# Nanobody designs against a Vibrio OsmC-like protein

The target was an OsmC-like protein from Vibrio, possibly a single domain of it. The site comprised a set of strands, their adjoining loops and the C-terminal end of the sequence. Nothing here was measured: every structure and binding effect is a prediction.

Target sequence: MSVSVKWQQGHQFKVTTGNQQDLAVDTDDQTAPCATDVLLSALGTSCTNEVIAQLNNHGVELVAVQAQLTYTLTEAQPRLFDSINLHYIIKGTGMTEVLVTRVLSSAIHECSHVSLMLTPAVNLTYSYHVVKLAA

Starting nanobody (VHH): QVQLVESGGGLVQAGGSLRLSCAASGYTFSTGVFGWFRQAPGKEREGVAAMNLGINKILYADSVKGRFTISRDKGKNTVYLQMDSLKPEDTATYYCAADEITPRGLYIEHWGQGTQVTVSS

A model of the two together, with the target as the first chain:
């Protein structure tokens, strides 16, 4: 399996994956997401997929899950991600504070391979807002 | 600019029915999540019904399952809560809420001012 990154024009790229799925990337962030936004998207998607799976396995019924990622950069060049916070908005039934915090910690620190690849260098944290529809 | 306005509340005898409406201006019910919440005096606000239009998923509080129905009228940009078999414990102020994700990714919750539902025994 490989990923093909093909220069199109200017700062625009076409990425084709092994399953022939396309992704547009624009390093100037004008016509498509930039490379660092794609990295954040991969982190958010990987972690959120795990959060949903674990909540479902504990009998939670979900109506919405969203992660909002914010970050800081190192001061020196090249400016790298220093920390990333994943703020989760979760709506559904059957959630407790204990369950939600356990699931978020597990997804981010133990199970998401994208987060595990970043964690030695990037400080990953989380926060959440839960909207319960009946206990 | 976004305004959600609830209507249809009132006083009703136990076993009766009411239909709440939530009309939106400056916001279109399309692919987001909207829901109905209620708050009785001295209690925390609780969600009673929610609908995610993006995935066609509806959830209800256990206490209202089989009695309440959430729905949306696309043409009128209005959402509803049909409340049947009302009980005194359903007495509360009912609020409509809707989510917005702005183009820049900011999450905003929009809330109505509420409509009173009182169920007498």
């Amino acid at each position: 399996m490989s990923v093909s990154v093909k220069w199109q024009q200017g700062h625009q790229f076409k990425v084709t994956t092994g399953n022939q799925q396309d992704l547009a990337v624009d390093t100037d962030d004008q016509t498509a997401p930039c490379a660092t936004d794609v990295l954040l998207s991969a982190l958010g998607t990987s972690c959120t997929n795990e959060v949903i799976a674990q909540l479902n396995n504990h009998g939670v019924e979900l109506v919405a899950v969203q992660a909002q990622l914010t970050y800081t950069l190192t001061e020196a060049q090249p400016r790298l991600f220093d920390s990333i916070n994943l703020h989760y908005i979760i709506k559904g039934t059957g959630m407790t504070e204990v369950l939600v915090t356990r699931v978020l910690s597990s997804a981010i620190h133990e199970c998401s391979h994208v987060s595990l690849m970043l964690t030695p260098a990037v400080n990953l944290t989380y926060s959440y807002h839960v909207v319960k529809l009946a206990a | 600019q976004v305004q959600l306005v609830e209507s249809g509340g009132g006083l009703v005898q136990a076993g009766g029915s009411l239909r709440l409406s939530c009309a939106a201006s400056g916001y279109t019910f399309s692919t987001g999540v909207f829901g109905w919440f209620r708050q009785a005096p001295g209690k925390e606000r609780e969600g009673v019904a929610a609908m995610n239009l993006g995935i066609n998923k509806i959830l209800y509080a256990d206490s209202v399952k089989g009695r309440f129905t959430i729905s949306r009228d696309k043409g009128k940009n209005t959402v509803y809560l049909q409340m049947d078999s009302l009980k005194p414990e359903d007495t509360a102020t009912y609020y409509c809420a809707a989510d917005e994700i702005t183009p820049r990714g900011l999450y905003i919750e929009h809330w109505g001012q509420g409509t009173q539902v009182t169920v007498s025994s």

Numbering runs sequentially along each chain, and residues belong to the binder unless labelled as the target's. Each design was built on and compared with the reference, the best design up to that point.

## CDR3 at target Q66

The predicted effect of I101T was stronger binding. I101 had rested against target Q66, whereas threonine hydrogen-bonded to it. A small hydroxyl-bearing side chain plausibly suited the glutamine amide better than a hydrocarbon did. This design became the reference.

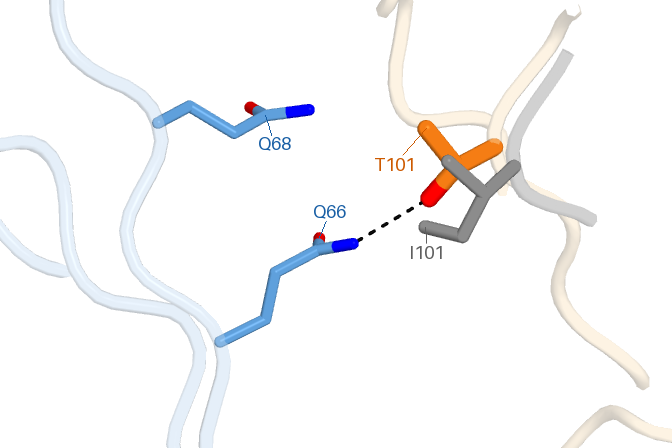
I101T beside target Q66 and Q68, with the old side chain gray, the new one orange and target residues blue. Only one of the repeated predictions is pictured each time, with dashes for its possible hydrogen bonds; the text follows the consensus of the predictions, so the two can differ.

## CDR1 and CDR2 around target E61 and V63

What N52V with L59H produced was much weaker predicted binding, with no reliable pose. N52 had touched target V63 and hydrogen-bonded to its backbone, which a valine side chain cannot do. L59 had lain against target E61, L62, V63, G92 and T93. Either change could have been responsible, and neither was kept.

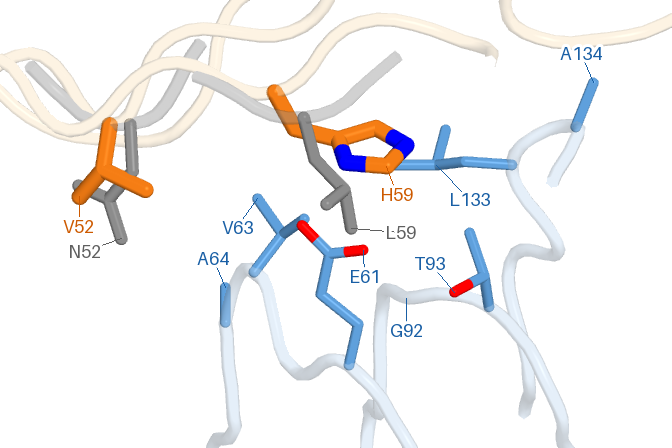
N52V and L59H with nearby target residues, including E61, V63, T93 and L133.

All told, the G32A and L59H variant was predicted to bind more strongly. Position 32, in CDR1, made no lasting contact before or after. H59 kept leucine's packing against target V63 and T93, reached target L133, and hydrogen-bonded to target E61 and the backbone of target A134. K57 gained a salt bridge to target E61 and D62 a backbone hydrogen bond to target A135, while T101 lost its hydrogen bond.

Histidine's ability both to pack and to hydrogen-bond may explain the gain, though it was not tested alone. Both changes entered the reference, casting suspicion on N52V in the previous design.

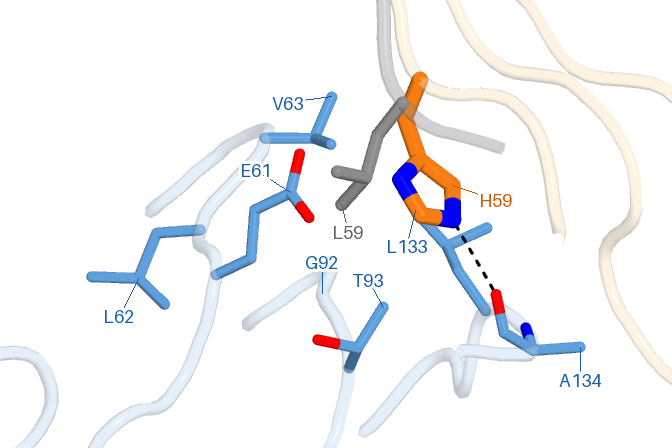
L59H among target residues including E61, V63, T93, L133 and A134.

## CDR3 at target K91

Given D99I and E109P, the binder was expected to bind far worse, and no credible pose emerged. Both acids had formed salt bridges with target K91, and E109 had also hydrogen-bonded to target H129. Removing both charges probably left that lysine without a partner.

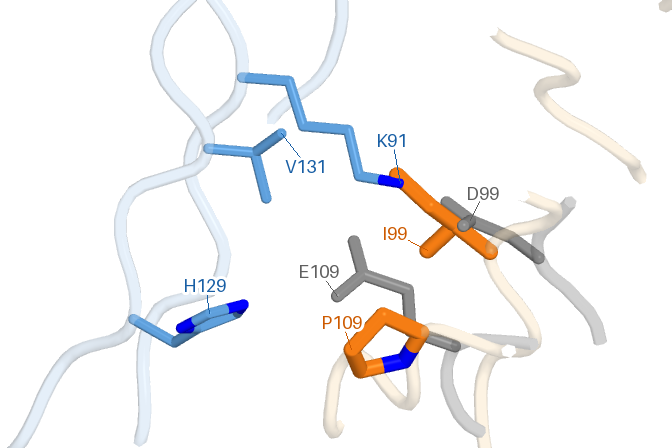
D99I and E109P overlaid on the reference pose, with target K91, H129 and V131.

## CDR2 and CDR3 across the site

The predicted outcome of H59V with Y107H was a large loss. V59 packed against target E61, V63 and L133 but lacked histidine's hydrogen bonds. H107 retained only target I89, where tyrosine had also covered target Q66 and Q68. The K57 salt bridge and D62 backbone bond disappeared, and a new salt bridge from K65 to target E61 apparently did not compensate.

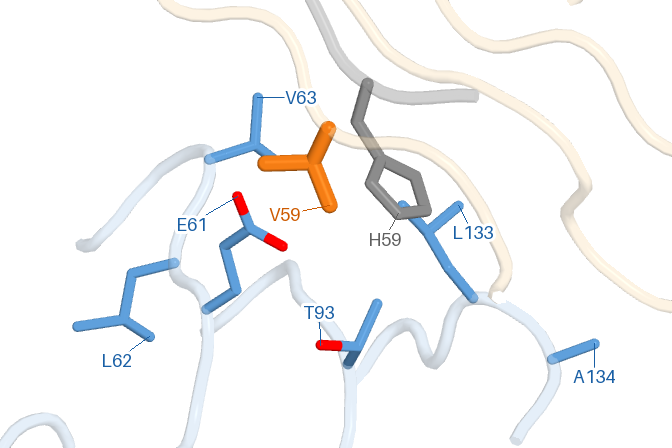
H59V with target residues including E61, V63, L133 and A134.

The expected effect of A50P with T101Q was much weaker binding, and the complex could not be modelled with confidence. A50, in CDR2, had packed against target L133, while T101 only grazed target Q66. Proline may have distorted the strand carrying position 50, but the glutamine could not be ruled out.

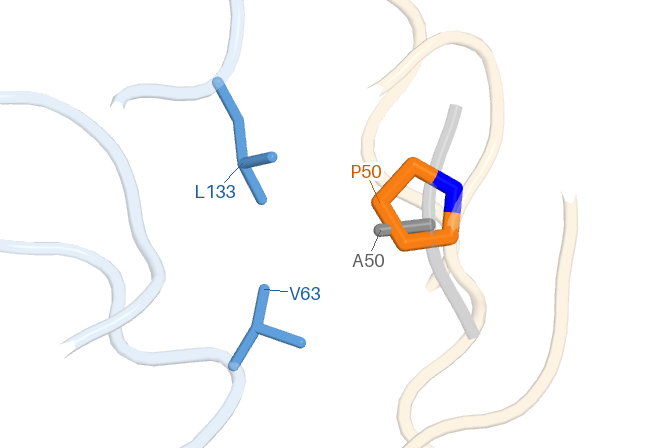
A50P near target V63 and L133.

## CDR2 and CDR1 beside target E61 to A64

What K57Y produced was weaker predicted binding. Tyrosine preserved the packing against target E61 and V63, but a hydrogen bond replaced the salt bridge to target E61. This suggested that lysine's positive charge mattered, so K57 stayed.

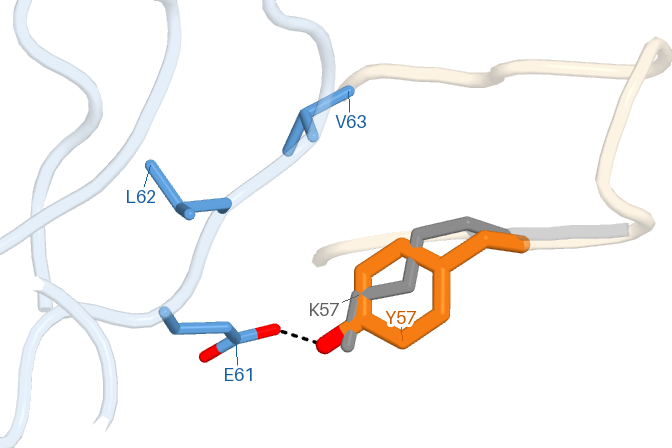
K57Y beside target E61, L62 and V63.

All told, the V33T variant was predicted to bind more weakly. V33 had packed against target A64, whereas the similarly sized but more polar threonine only brushed target A64 and K91. T101 regained its hydrogen bond, but K57 and Y107 each lost some packing. A nonpolar side chain seemed the better match for the alanine's methyl group.

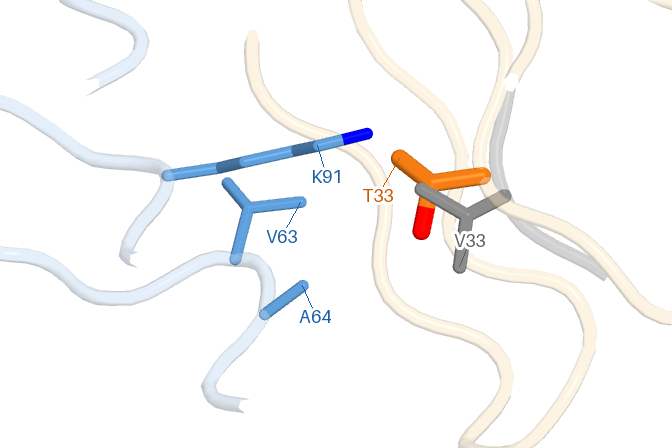
V33T near target V63, A64 and K91.

## The CDR3 acids and the loops around them

With D99N and G105F, the binder was expected to bind far worse, and its placement became uncertain. Asparagine kept aspartate's shape but not the charge that had paired with target K91. G105 had only just reached target Q68, and a phenyl ring there may have crowded the interface. The two effects could not be separated.

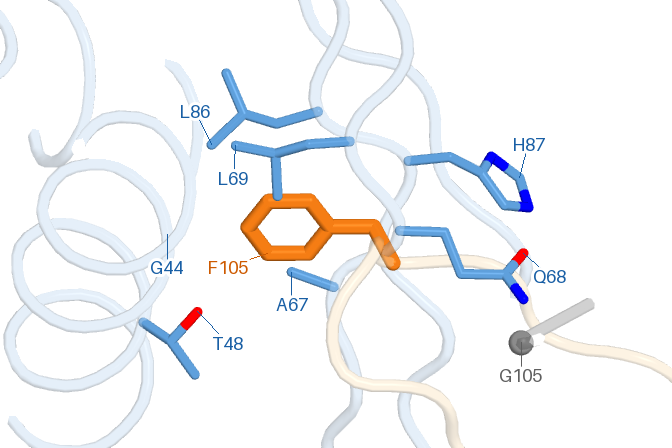
G105F overlaid on the reference pose, with target residues including A67, Q68 and L69.

The computed outcome of D99N with E109D was a large loss, again without a dependable pose. Position 99 lost its charge, while position 109 stayed acidic but became shorter. An aspartate there may have been unable to reach target K91 and H129 as glutamate had.

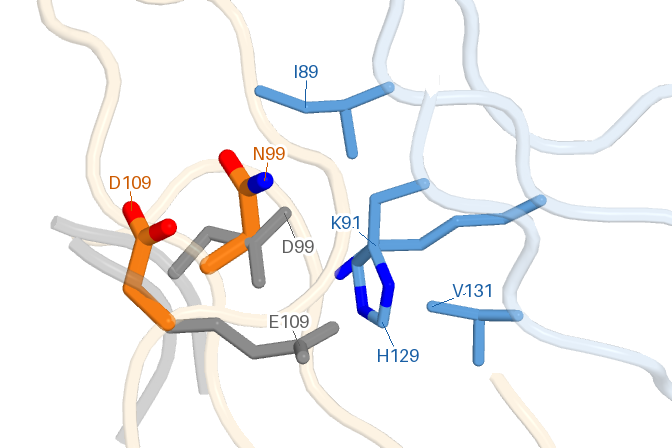
D99N and E109D overlaid on the reference pose, with target I89, K91, H129 and V131.

The predicted effect of I55V with D99I was much weaker binding, with no convincing pose. I55, in CDR2, had made only glancing contact with target V63, so losing the D99 salt bridge was the likelier cause. Every design that replaced D99 fared this badly, although each carried a second change.

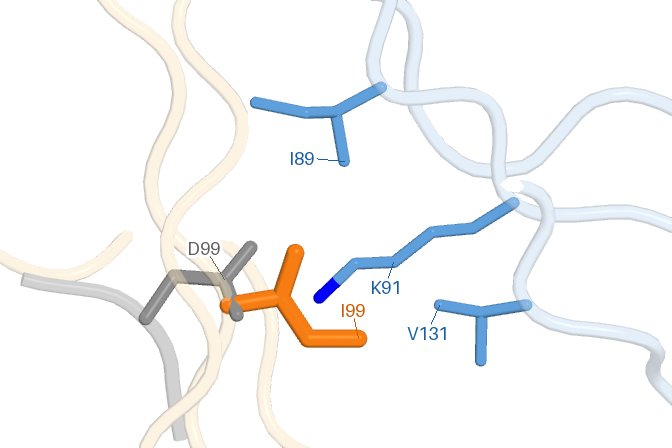
D99I overlaid on the reference pose, with target I89, K91 and V131.

## CDR2 at the backbone of target V63

What N52Y produced was far weaker predicted binding and no trustworthy pose. The small asparagine amide had hydrogen-bonded to the backbone of target V63 while packing against that residue. Tyrosine, like valine earlier, presumably could not reproduce this arrangement, and its bulk may have added to the problem.

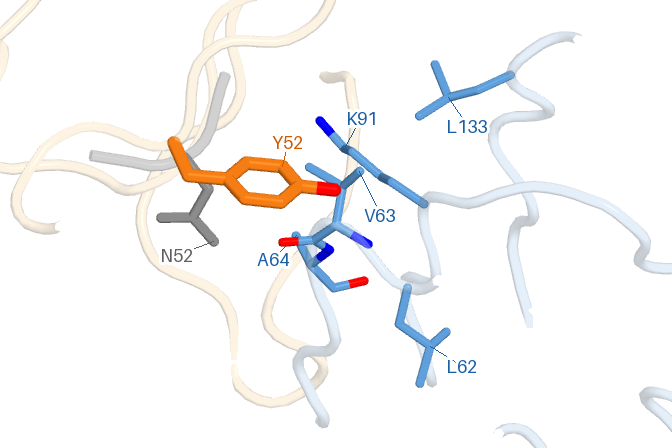
N52Y overlaid on the reference pose, with target residues including L62, V63 and A64.

## CDR1 and CDR3 along target A64 to Q68

All told, the V33A and G105N variant was predicted to bind more weakly. A33 barely reached target A64 and K91, giving up valine's packing. N105 made a backbone hydrogen bond to target Q68 and T101 bonded to target Q66, but Y107 lost contact with the latter. As with V33T, added hydrogen bonding seemed not to offset lost packing.

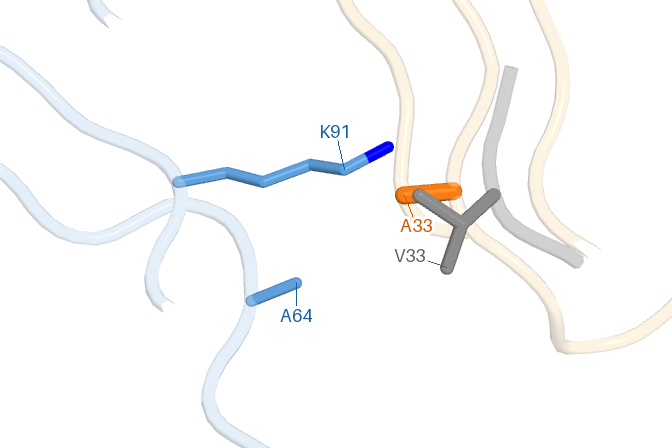
V33A beside target A64 and K91.

Given P103R and Y107L, the binder was expected to bind better. Position 103 had no persistent target contact as either residue. L107 kept tyrosine's packing against target Q66 and I89 but no longer touched target Q68. Leucine is a reasonable hydrophobic partner for isoleucine, yet the contacts did not explain the gain or show which change caused it. Both entered the reference.

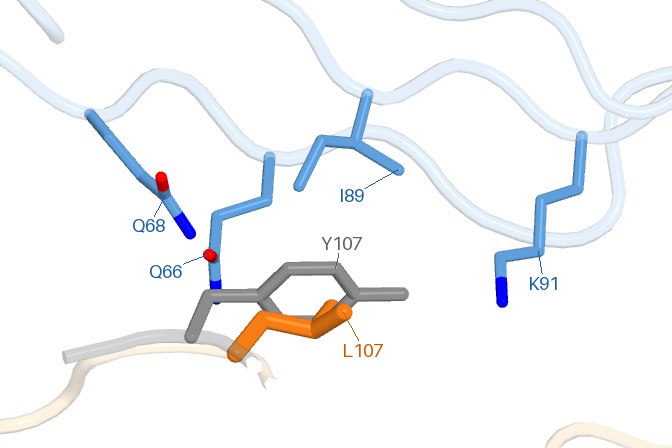
Y107L with target Q66, Q68, I89 and K91.

The predicted outcome of G105S with L106I was a loss. Position 105 skimmed target Q66 before, and target Q66 and Q68 afterwards, while position 106 remained in marginal contact with target Q68. V33 gained packing against target A64. These contacts offered no explanation, though losing glycine's flexibility may have strained CDR3.

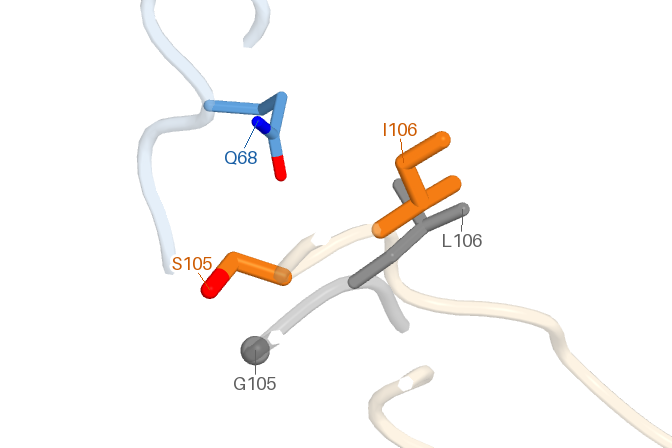
G105S and L106I near target Q68.

## CDR2 at target L133 and V63

The computed effect of A50S with I55L was much weaker binding, and no pose could be assigned with confidence. A50 had packed against target L133, while I55 lay at the fringe of target V63. A hydroxyl may have sat poorly against the leucine, but the contribution of I55L remained unresolved.

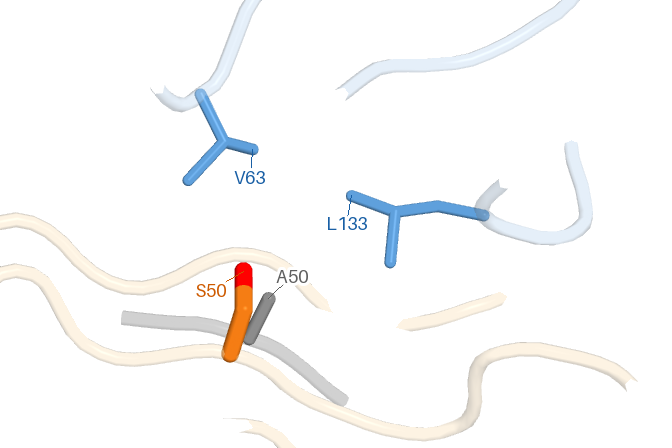
A50S overlaid on the reference pose, with target V63 and L133.

## The resulting interface

The best design carried G32A, L59H, I101T, P103R and Y107L. Its predicted binding was far better than that of the starting nanobody, and its interface was modelled with moderate confidence.

Final sequence: QVQLVESGGGLVQAGGSLRLSCAASGYTFSTAVFGWFRQAPGKEREGVAAMNLGINKIHYADSVKGRFTISRDKGKNTVYLQMDSLKPEDTATYYCAADETTRRGLLIEHWGQGTQVTVSS

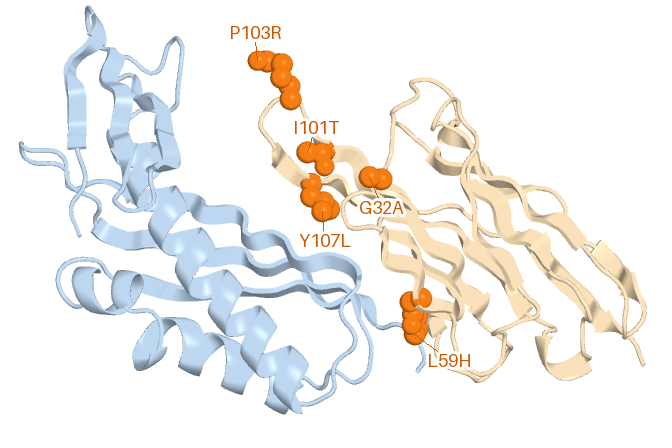
The whole final complex, with the target pale blue, the binder pale orange and side chains that differ from the start as orange spheres.

## What this target wants from a binder

The predictions favored charge pairing on both sides of the site: acidic D99 and E109 at target K91, and basic K57 at target E61. They also favored a small amide at position 52 for the backbone of target V63, and histidine at 59 to combine packing with hydrogen bonds to target E61 and A134.

Nonpolar contacts completed the interface, with V33 near target A64, A50 against target L133 and L107 against target I89. The unchanged framework held the target's C-terminal stretch through F37 packing and backbone hydrogen bonds from G47 and D62.

The clearest things to avoid, from single changes, were tyrosine at 52 or 57 and threonine at 33. Paired changes also argued, less directly, against neutralizing D99, shortening or removing the acid at 109, and replacing A50, H59 or G105.